Let's begin with an arginine. It sits on a helix of our target, a HicA family toxin of a type II toxin-antitoxin system from Bacteria candidate phyla, and it offers a binder both a positive charge and a long hydrocarbon stem. Our binder is a nanobody, numbered sequentially rather than by an antibody scheme. Every complex here is a model, and every binding outcome is a prediction drawn from those models.

Here is the target: MSKLPRDVPGDQLIRALARAGWYQNHQVGSHVTLRHNEKPGKKLVIPVHPGRSLKPKILQRILREAELTIERPKELL

And here is the starting nanobody: EVQLVESGGGQVETGGSLRLSCQASGSISGIWLNAWFRQRPGKEREFVATIFSDDGATTYGSSVKGRFTISRDNAKSTVYLQMNSLKPEDTAVYYCYAGRGTRFSWGQGTQVTVSS

Predicted structure:
């Protein structure tokens, strides 16, 4: 697998996930909860801080939970 | 904040058409996504359609694909849902939805009733 992208802001990730069918359901503080348009019961929680990028391990976890390969996120990001 | 106001709902016979409108106001600069969701009686809110601001790409829920069309008029800050070939199962409250930055906004909903 290729290396994960560095310096991915939370808003960029959220936009990419929307193209894969994940939409914001609600936000509490810095945490945005997404649900999938075709998979009821599935959730993703994204820590979002304006002007800050996600830590690589957090990004990797989120992509794994979204069932995305590293190639797909590069195309979406 | 973005405020969203839906209109155009009402009652229509099976096979008929309606056009819903959603006007955005407030801090609308930077809206990157608009969508429609609906909630049928006794059901969870479900996805209907999405349009992205940058490339105009659209997606549709499987039950409405080919019958509904989402579009956006940037000059009027308005998103439309053209609903054709309506069926009784399309009866629902329809909600407008917008994404701006990392925040999402919902409208109050507009009722659509399709009679047999």
């Amino acid at each position: 697998m290729s290396k994960l992208p560095r310096d991915v802001p939370g808003d960029q990730l959220i936009r990419a996930l929307a193209r894969a069918g994940w939409y914001q359901n609600h936000q509490v503080g810095s945490h945005v909860t997404l649900r999938h348009n075709e998979k009821p019961g599935k959730k993703l929680v994204i820590p979002v801080h304006p002007g800050r990028s996600l830590k690589p391990k957090i990004l990797q976890r989120i992509l794994r939970e979204a069932e995305l390969t590293i190639e797909r996120p590069k195309e979406l990001l | 904040e973005v405020q969203l106001v839906e209109s155009g709902g009402g009652q229509v016979e099976t096979g008929g058409s309606l056009r819903l409108s959603c006007q955005a106001s407030g801090s609308i600069s930077g809206i990157w996504l608009n969508a429609w969701f609906r909630q049928r009686p006794g059901k969870e809110r479900e996805f209907v359609a999405t349009i992205f601001s940058d490339d105009g790409a659209t997606t549709y829920g499987s039950s409405v694909k080919g019958r509904f069309t989402i579009s956006r008029d940037n000059a009027k800050s308005t998103v439309y849902l053209q609903m054709n070939s309506l069926k009784p199962e399309d009866t629902a409250v329809y909600y407008c939805y917008a994404g701006r930055g990392t925040r999402f906004s919902w409208g109050q909903g507009t009722q659509v009733t399709v009679s047999s």

That arginine is the target's Arg19, and the nanobody meets it with CDR2. CDR1 lies along the same helix, while CDR3 and the framework reach the neighboring strand, around the target's Tyr23 and Gln24. We compare each mutant with the baseline, the best design so far, and carry mutations forward only when predicted affinity increases.

## Arg100His

We start in CDR3, where Arg100 has no steady contact with the target.

With histidine there, predicted affinity increases, and this mutant becomes the baseline. His100 makes no steady contact either, but its neighbors shift. The backbone of Thr102 gains a hydrogen bond to the target's Gln24, and Phe104 leaves the target's Ile14 for Asn25 and His26. The benefit is probably indirect, through the way the loop settles against the strand.

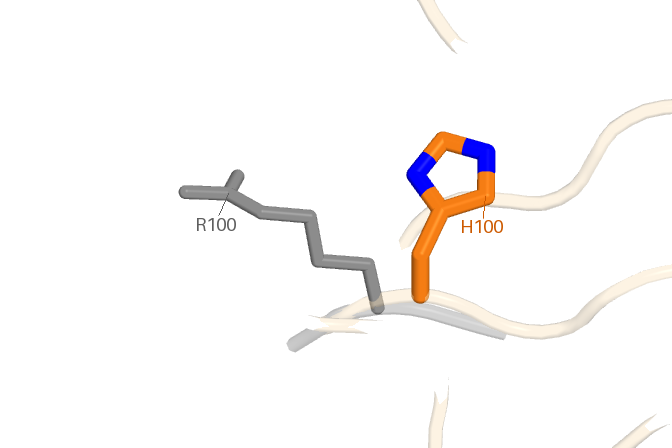
Arg100His, with the old side chain in gray and the new one in orange; target residues, blue in these close-ups, are too distant to appear here. Here and below, any dashes link polar atoms that lie close in one sampled model; some don't hold up in repeat predictions, and the text doesn't count them.

## Asp55Glu, Ala57Leu and Tyr97Met

In CDR2, Asp55 forms a salt bridge with the target's Arg19, which Ala57 only grazes. In CDR3, Tyr97 rests on the target's Tyr23 and hydrogen-bonds to the backbone of Gln24.

Predicted affinity decreases sharply. Glu55 keeps the salt bridge and Leu57 stays peripheral, but Met97 hardly reaches Tyr23 and loses the hydrogen bond. The binder's Thr102 also loses its bond to Gln24. I suspect the missing tyrosine, though this mutant cannot separate the three mutations.

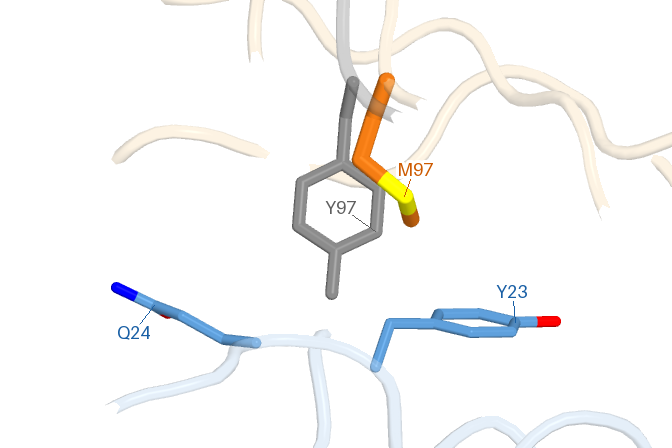
Tyr97Met beside the target's Tyr23 and Gln24.

## Ala57Lys

Now we change only Ala57, at the fringe of the target's Arg19.

The result is a decrease in predicted affinity. Lys57 remains on that fringe, while over in CDR3 the Thr102 backbone loses its hydrogen bond to the target's Gln24. A positive charge near an arginine may be unwelcome, but the local contacts offer no clear explanation.

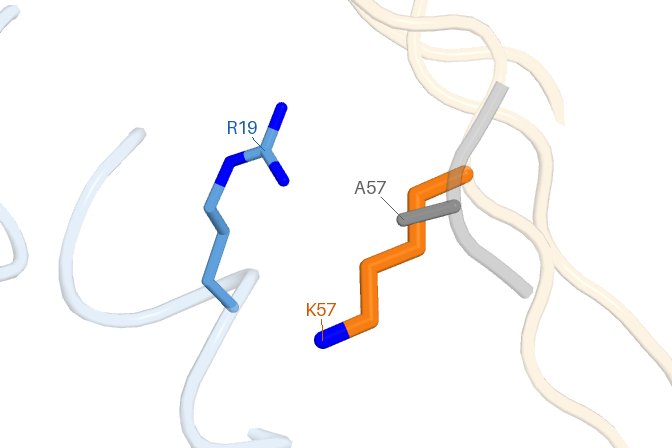
Ala57Lys near the target's Arg19.

## Asp54Leu

Asp54 is the other CDR2 aspartate that forms a salt bridge with the target's Arg19. Leucine is similar in size but uncharged.

Here predicted affinity decreases steeply, and the model can no longer place the nanobody with confidence. We have no new contacts to read, but the likely cost is the lost charge pair, for which the remaining Asp55 seems unable to compensate.

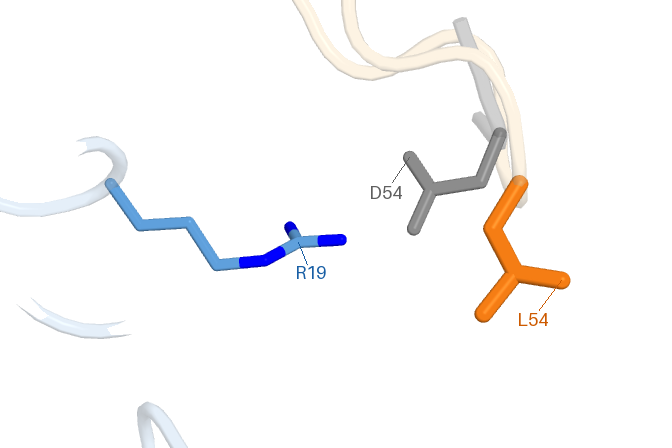
Asp54Leu and the target's Arg19.

## Phe104His

In CDR3, Phe104 lies across the target's Gln24, Asn25 and His26. This mutation gives it a smaller, more polar ring.

Predicted affinity decreases. His104 hydrogen-bonds to Gln24 and still leans on it, but no longer covers the other two residues. Broad coverage of the strand appears to be worth more than that added bond.

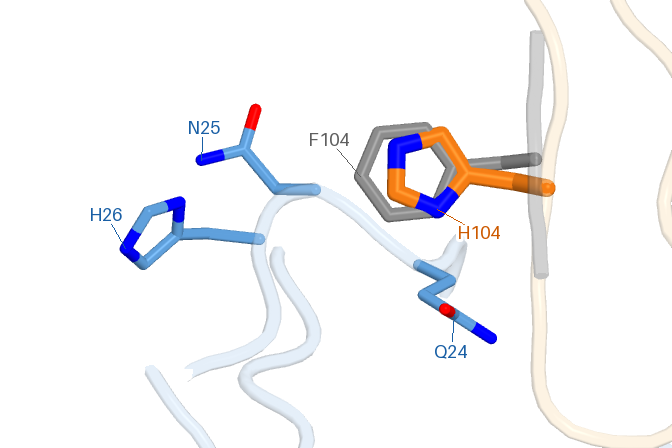
Phe104His against the target's Gln24, Asn25 and His26.

## Trp32Phe, Leu33Gln and Ala57Lys

In CDR1, Trp32 sits on the target's Ile14, Arg15 and Ala18, and Leu33 just brushes Ala18. Ala57, in CDR2, is at the edge of Arg19.

Together these mutations increase predicted affinity, and all three enter the baseline. Phe32 touches only Arg15, while Gln33 and Lys57 stay marginal. The gains come elsewhere: Thr102 reaches the target's Gly10, Phe104 extends to Gln27, and framework Trp106 hydrogen-bonds to the backbone of Gln24, although Thr102 gives up its own bond to that residue.

Perhaps a smaller ring lets the nanobody seat itself differently. Ala57Lys was unfavorable alone, so either its companions outweigh it or its effect depends on context.

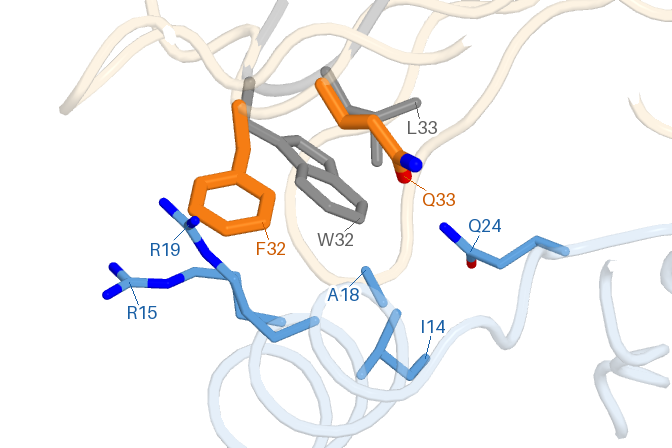
Trp32Phe and Leu33Gln, with the target's Ile14, Arg15, Ala18, Arg19 and Gln24.

## Arg103Lys

Arg103, in CDR3, makes only glancing contact with the target's Gln24. Lysine preserves its charge.

Predicted affinity is essentially unchanged, so we keep the arginine. Lys103 hydrogen-bonds to Gln24 through its backbone, which needs no particular side chain. The arginine's guanidinium group seems to contribute little.

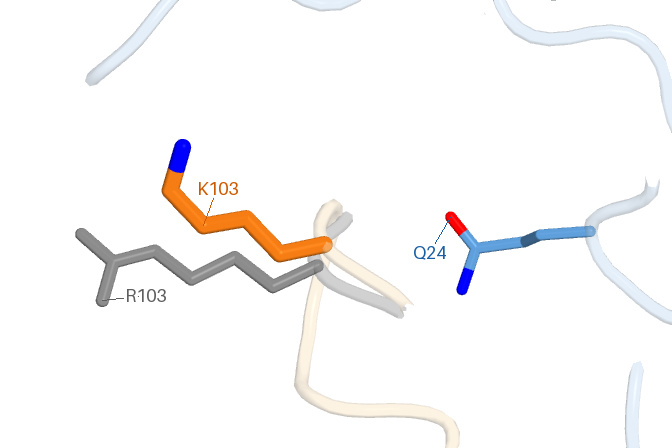
Arg103Lys next to the target's Gln24.

## Phe32Ile, Phe52Met and Thr102Ala

This mutant involves all three loops. Phe32 touches the target's Arg15, Phe52 lies over Ala18 and Arg19, and Thr102 nestles among Gly10, Asp11, Ile14 and Val48.

We see a large decrease in predicted affinity. Ile32 adds contact with Ile14, and Met52 keeps the old partners. Ala102 gains a backbone hydrogen bond to Gln24, but of its former neighbors retains only Val48. The binder's Trp106 also loses its bonds to the backbone of Gln24 and Asn25. Thinner packing at 102 could contribute, as could the loss of either ring.

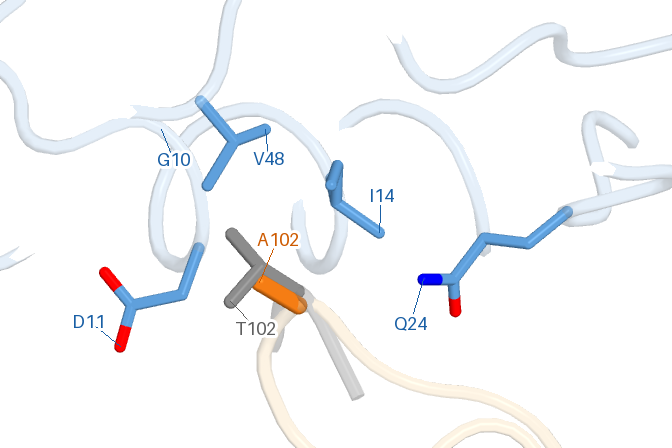
Thr102Ala among the target's Gly10, Asp11, Ile14, Gln24 and Val48.

## Tyr97Leu, Thr102Ile and Phe104Tyr

These all lie in CDR3. Tyr97 engages the target's Tyr23 and Gln24, Thr102 sits between the helix and Val48, and Phe104 spans Gln24 through Gln27.

Predicted affinity decreases by a wide margin. Leu97 has no steady partner, Ile102 keeps only Asp11 and Val48, and Tyr104 keeps only Gln24. Trp106 loses its hydrogen bonds to the strand as well. The loop seems to fit less closely overall, and we cannot single out one mutation.

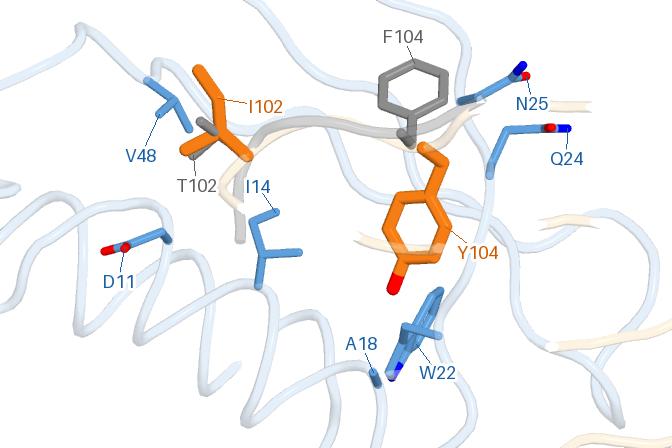
Thr102Ile and Phe104Tyr, with target residues including Asp11, Ile14, Gln24, Asn25 and Val48.

## Tyr97Arg

Now Tyr97 changes by itself. Recall that it presses against the target's Tyr23 and Gln24 and hydrogen-bonds to the latter's backbone.

With arginine, the decrease in predicted affinity is large. Arg97 still lies on Tyr23 but loses Gln24. Nearby, Thr102 slips off the target's Gly10, and Phe104 off His26 and Gln27. Methionine and leucine also lacked the hydrogen bond, so I infer that a rigid ring bearing a hydroxyl helps hold CDR3 in position.

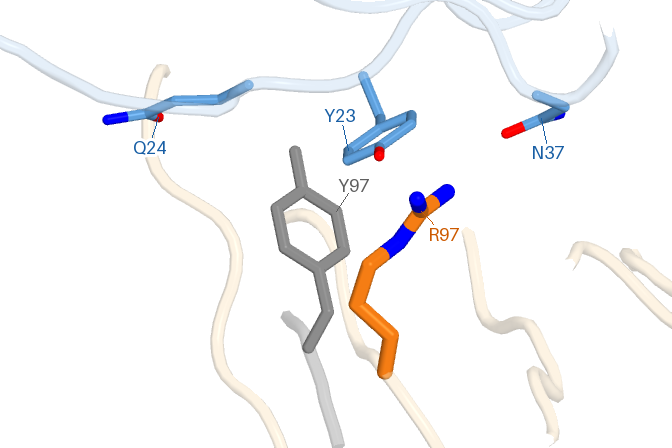
Tyr97Arg with the target's Tyr23, Gln24 and Asn37.

## Phe52Trp, Asp54Ser and Thr102Ser

Phe52 covers the target's Ala18 and Arg19, Asp54 pairs with that arginine, and Thr102 contacts Gly10, Asp11, Ile14 and Val48.

Predicted affinity decreases heavily, and no reliable binding pose emerges. Serine removes the charge at 54, as leucine did, which might be enough. A bulkier ring at 52 and a missing methyl group at 102 could add to the cost.

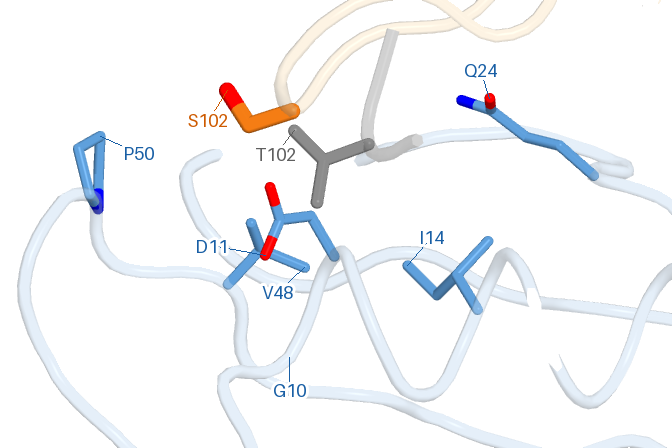
Thr102Ser, with target residues including Gly10, Asp11, Ile14 and Val48.

## Phe52Leu, Gly99Asn and Phe104Leu

Two rings become leucines: Phe52, on the target's Ala18 and Arg19, and Phe104, along Gln24 through Gln27. Gly99, in CDR3, scarcely touches Gln24.

This brings a steep decrease in predicted affinity, with the nanobody's position left uncertain. Leucine is hydrophobic but lacks a flat face, and replacing glycine may restrict the loop's backbone. Any of these could be responsible.

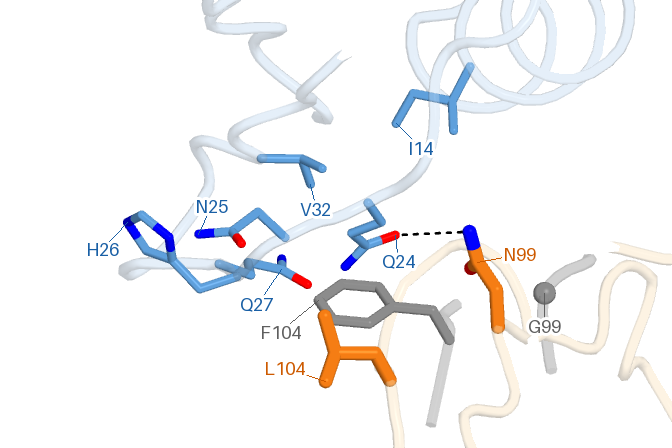
Phe104Leu and Gly99Asn, with target residues including Gln24, Asn25, His26 and Gln27.

## Phe52Asp

Phe52 rests on the target's Ala18 and Arg19. This mutation puts another negative charge beside that arginine.

Predicted affinity decreases greatly. Asp52 does form a salt bridge with Arg19, and Asp54 gains one with the target's Arg15. But Asp55 loses its bridge, the ring's packing is gone, and Trp106 loses its bond to the Gln24 backbone. The extra acid appears to reshuffle the charge pairs at the expense of a useful nonpolar surface.

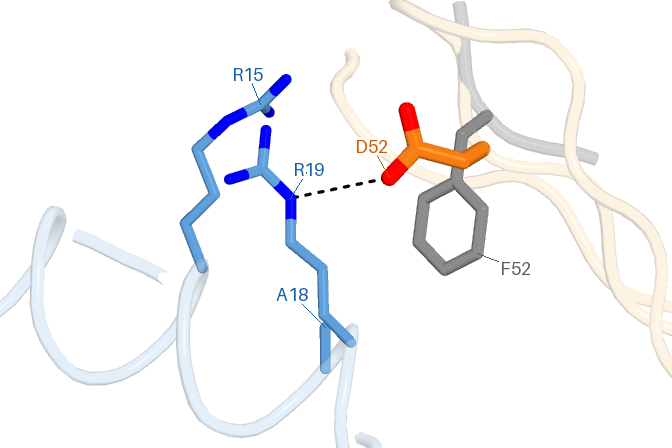
Phe52Asp facing the target's Arg15, Ala18 and Arg19.

## Phe52Met

Here the same ring, over the target's Ala18 and Arg19, gives way to a flexible nonpolar chain.

Again, predicted affinity decreases sharply. Met52 touches Arg19 but misses Ala18, and Trp106 loses its bond to the target's Gln24. Hydrophobicity alone seems insufficient. Taken with the leucine, tryptophan and aspartate mutants, this suggests a preference for phenylalanine's particular size and shape.

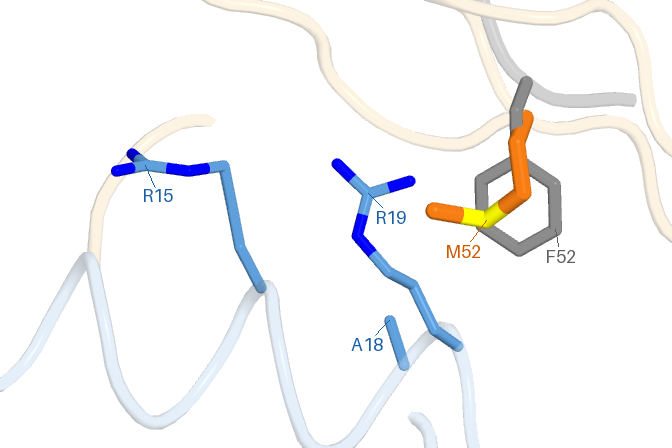
Phe52Met facing the target's Arg15, Ala18 and Arg19.

## Arg103Ser

We return to Arg103, which skims the target's Gln24, and remove its charge and most of its length.

Predicted affinity holds about level, and the baseline stays. Like lysine, serine bonds to Gln24 through its backbone. The side chain here apparently matters little.

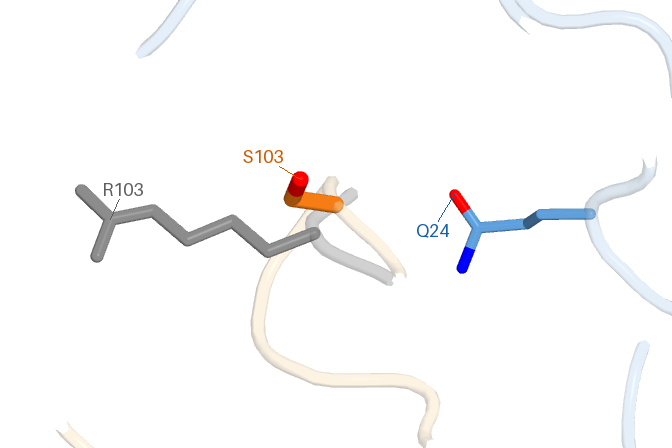
Arg103Ser next to the target's Gln24.

## Phe52Leu, Asp54Glu and Gly99Ile

Phe52 lies on the target's Ala18 and Arg19, Asp54 forms its salt bridge with Arg19, and Gly99 sits just within reach of Gln24.

The decrease in predicted affinity is large, and the model finds no trustworthy pose. Glutamate keeps the charge, but with the ring and the glycine also gone, we cannot tell whether its extra length is tolerated.

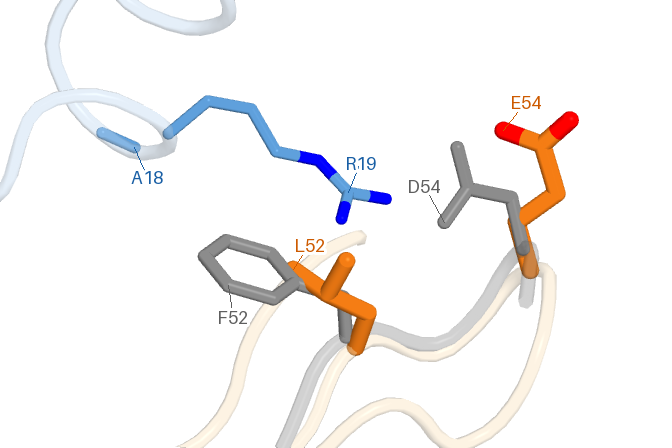
Phe52Leu and Asp54Glu laid onto the baseline's pose, beside the target's Ala18 and Arg19.

## What this target wants

The best design carries Trp32Phe, Leu33Gln, Ala57Lys and Arg100His. Its predicted affinity is far higher than the starting nanobody's, and its modeled interface is moderately confident.

Here is its sequence: EVQLVESGGGQVETGGSLRLSCQASGSISGIFQNAWFRQRPGKEREFVATIFSDDGKTTYGSSVKGRFTISRDNAKSTVYLQMNSLKPEDTAVYYCYAGHGTRFSWGQGTQVTVSS

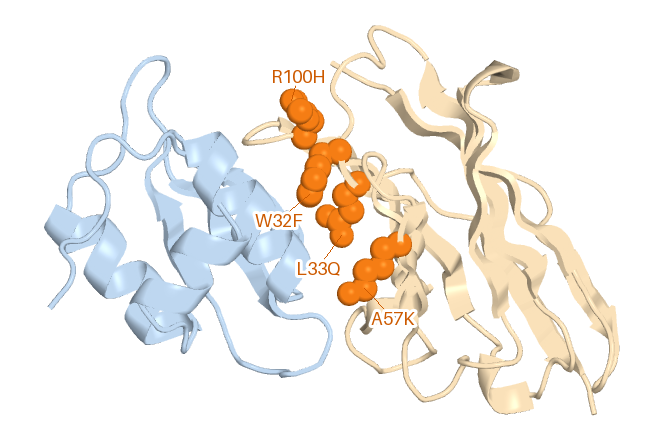
The whole final complex, with the target in pale blue, the binder in pale orange and the side chains that differ from the start as orange spheres.

On the helix, the predictions favor meeting the target's Arg19 with both shape and charge: Phe52 over its stem and Ala18, and Asp54 at its tip. Asp55 joins that pairing, though it is never tested alone.

Along the strand, they favor aromatic side chains: Tyr97 against the target's Tyr23 and the Gln24 backbone, and Phe104 across Gln24 through Gln27. Small, branched Thr102 fits between the helix and Val48, although its replacements all come with other mutations. The framework adds untested support, with Trp106 bonding to the strand's backbone, Phe37 on the target's Tyr23, Phe47 on Asn37, and Glu44 paired with Arg35.

The predictions argue against removing the charge at 54, or exchanging the rings at 52, 97 and 104, even for a new salt bridge or hydrogen bond. They leave room at 103, and they favor exploring CDR1 and position 100, where mutations seem to help by letting other residues settle against the target.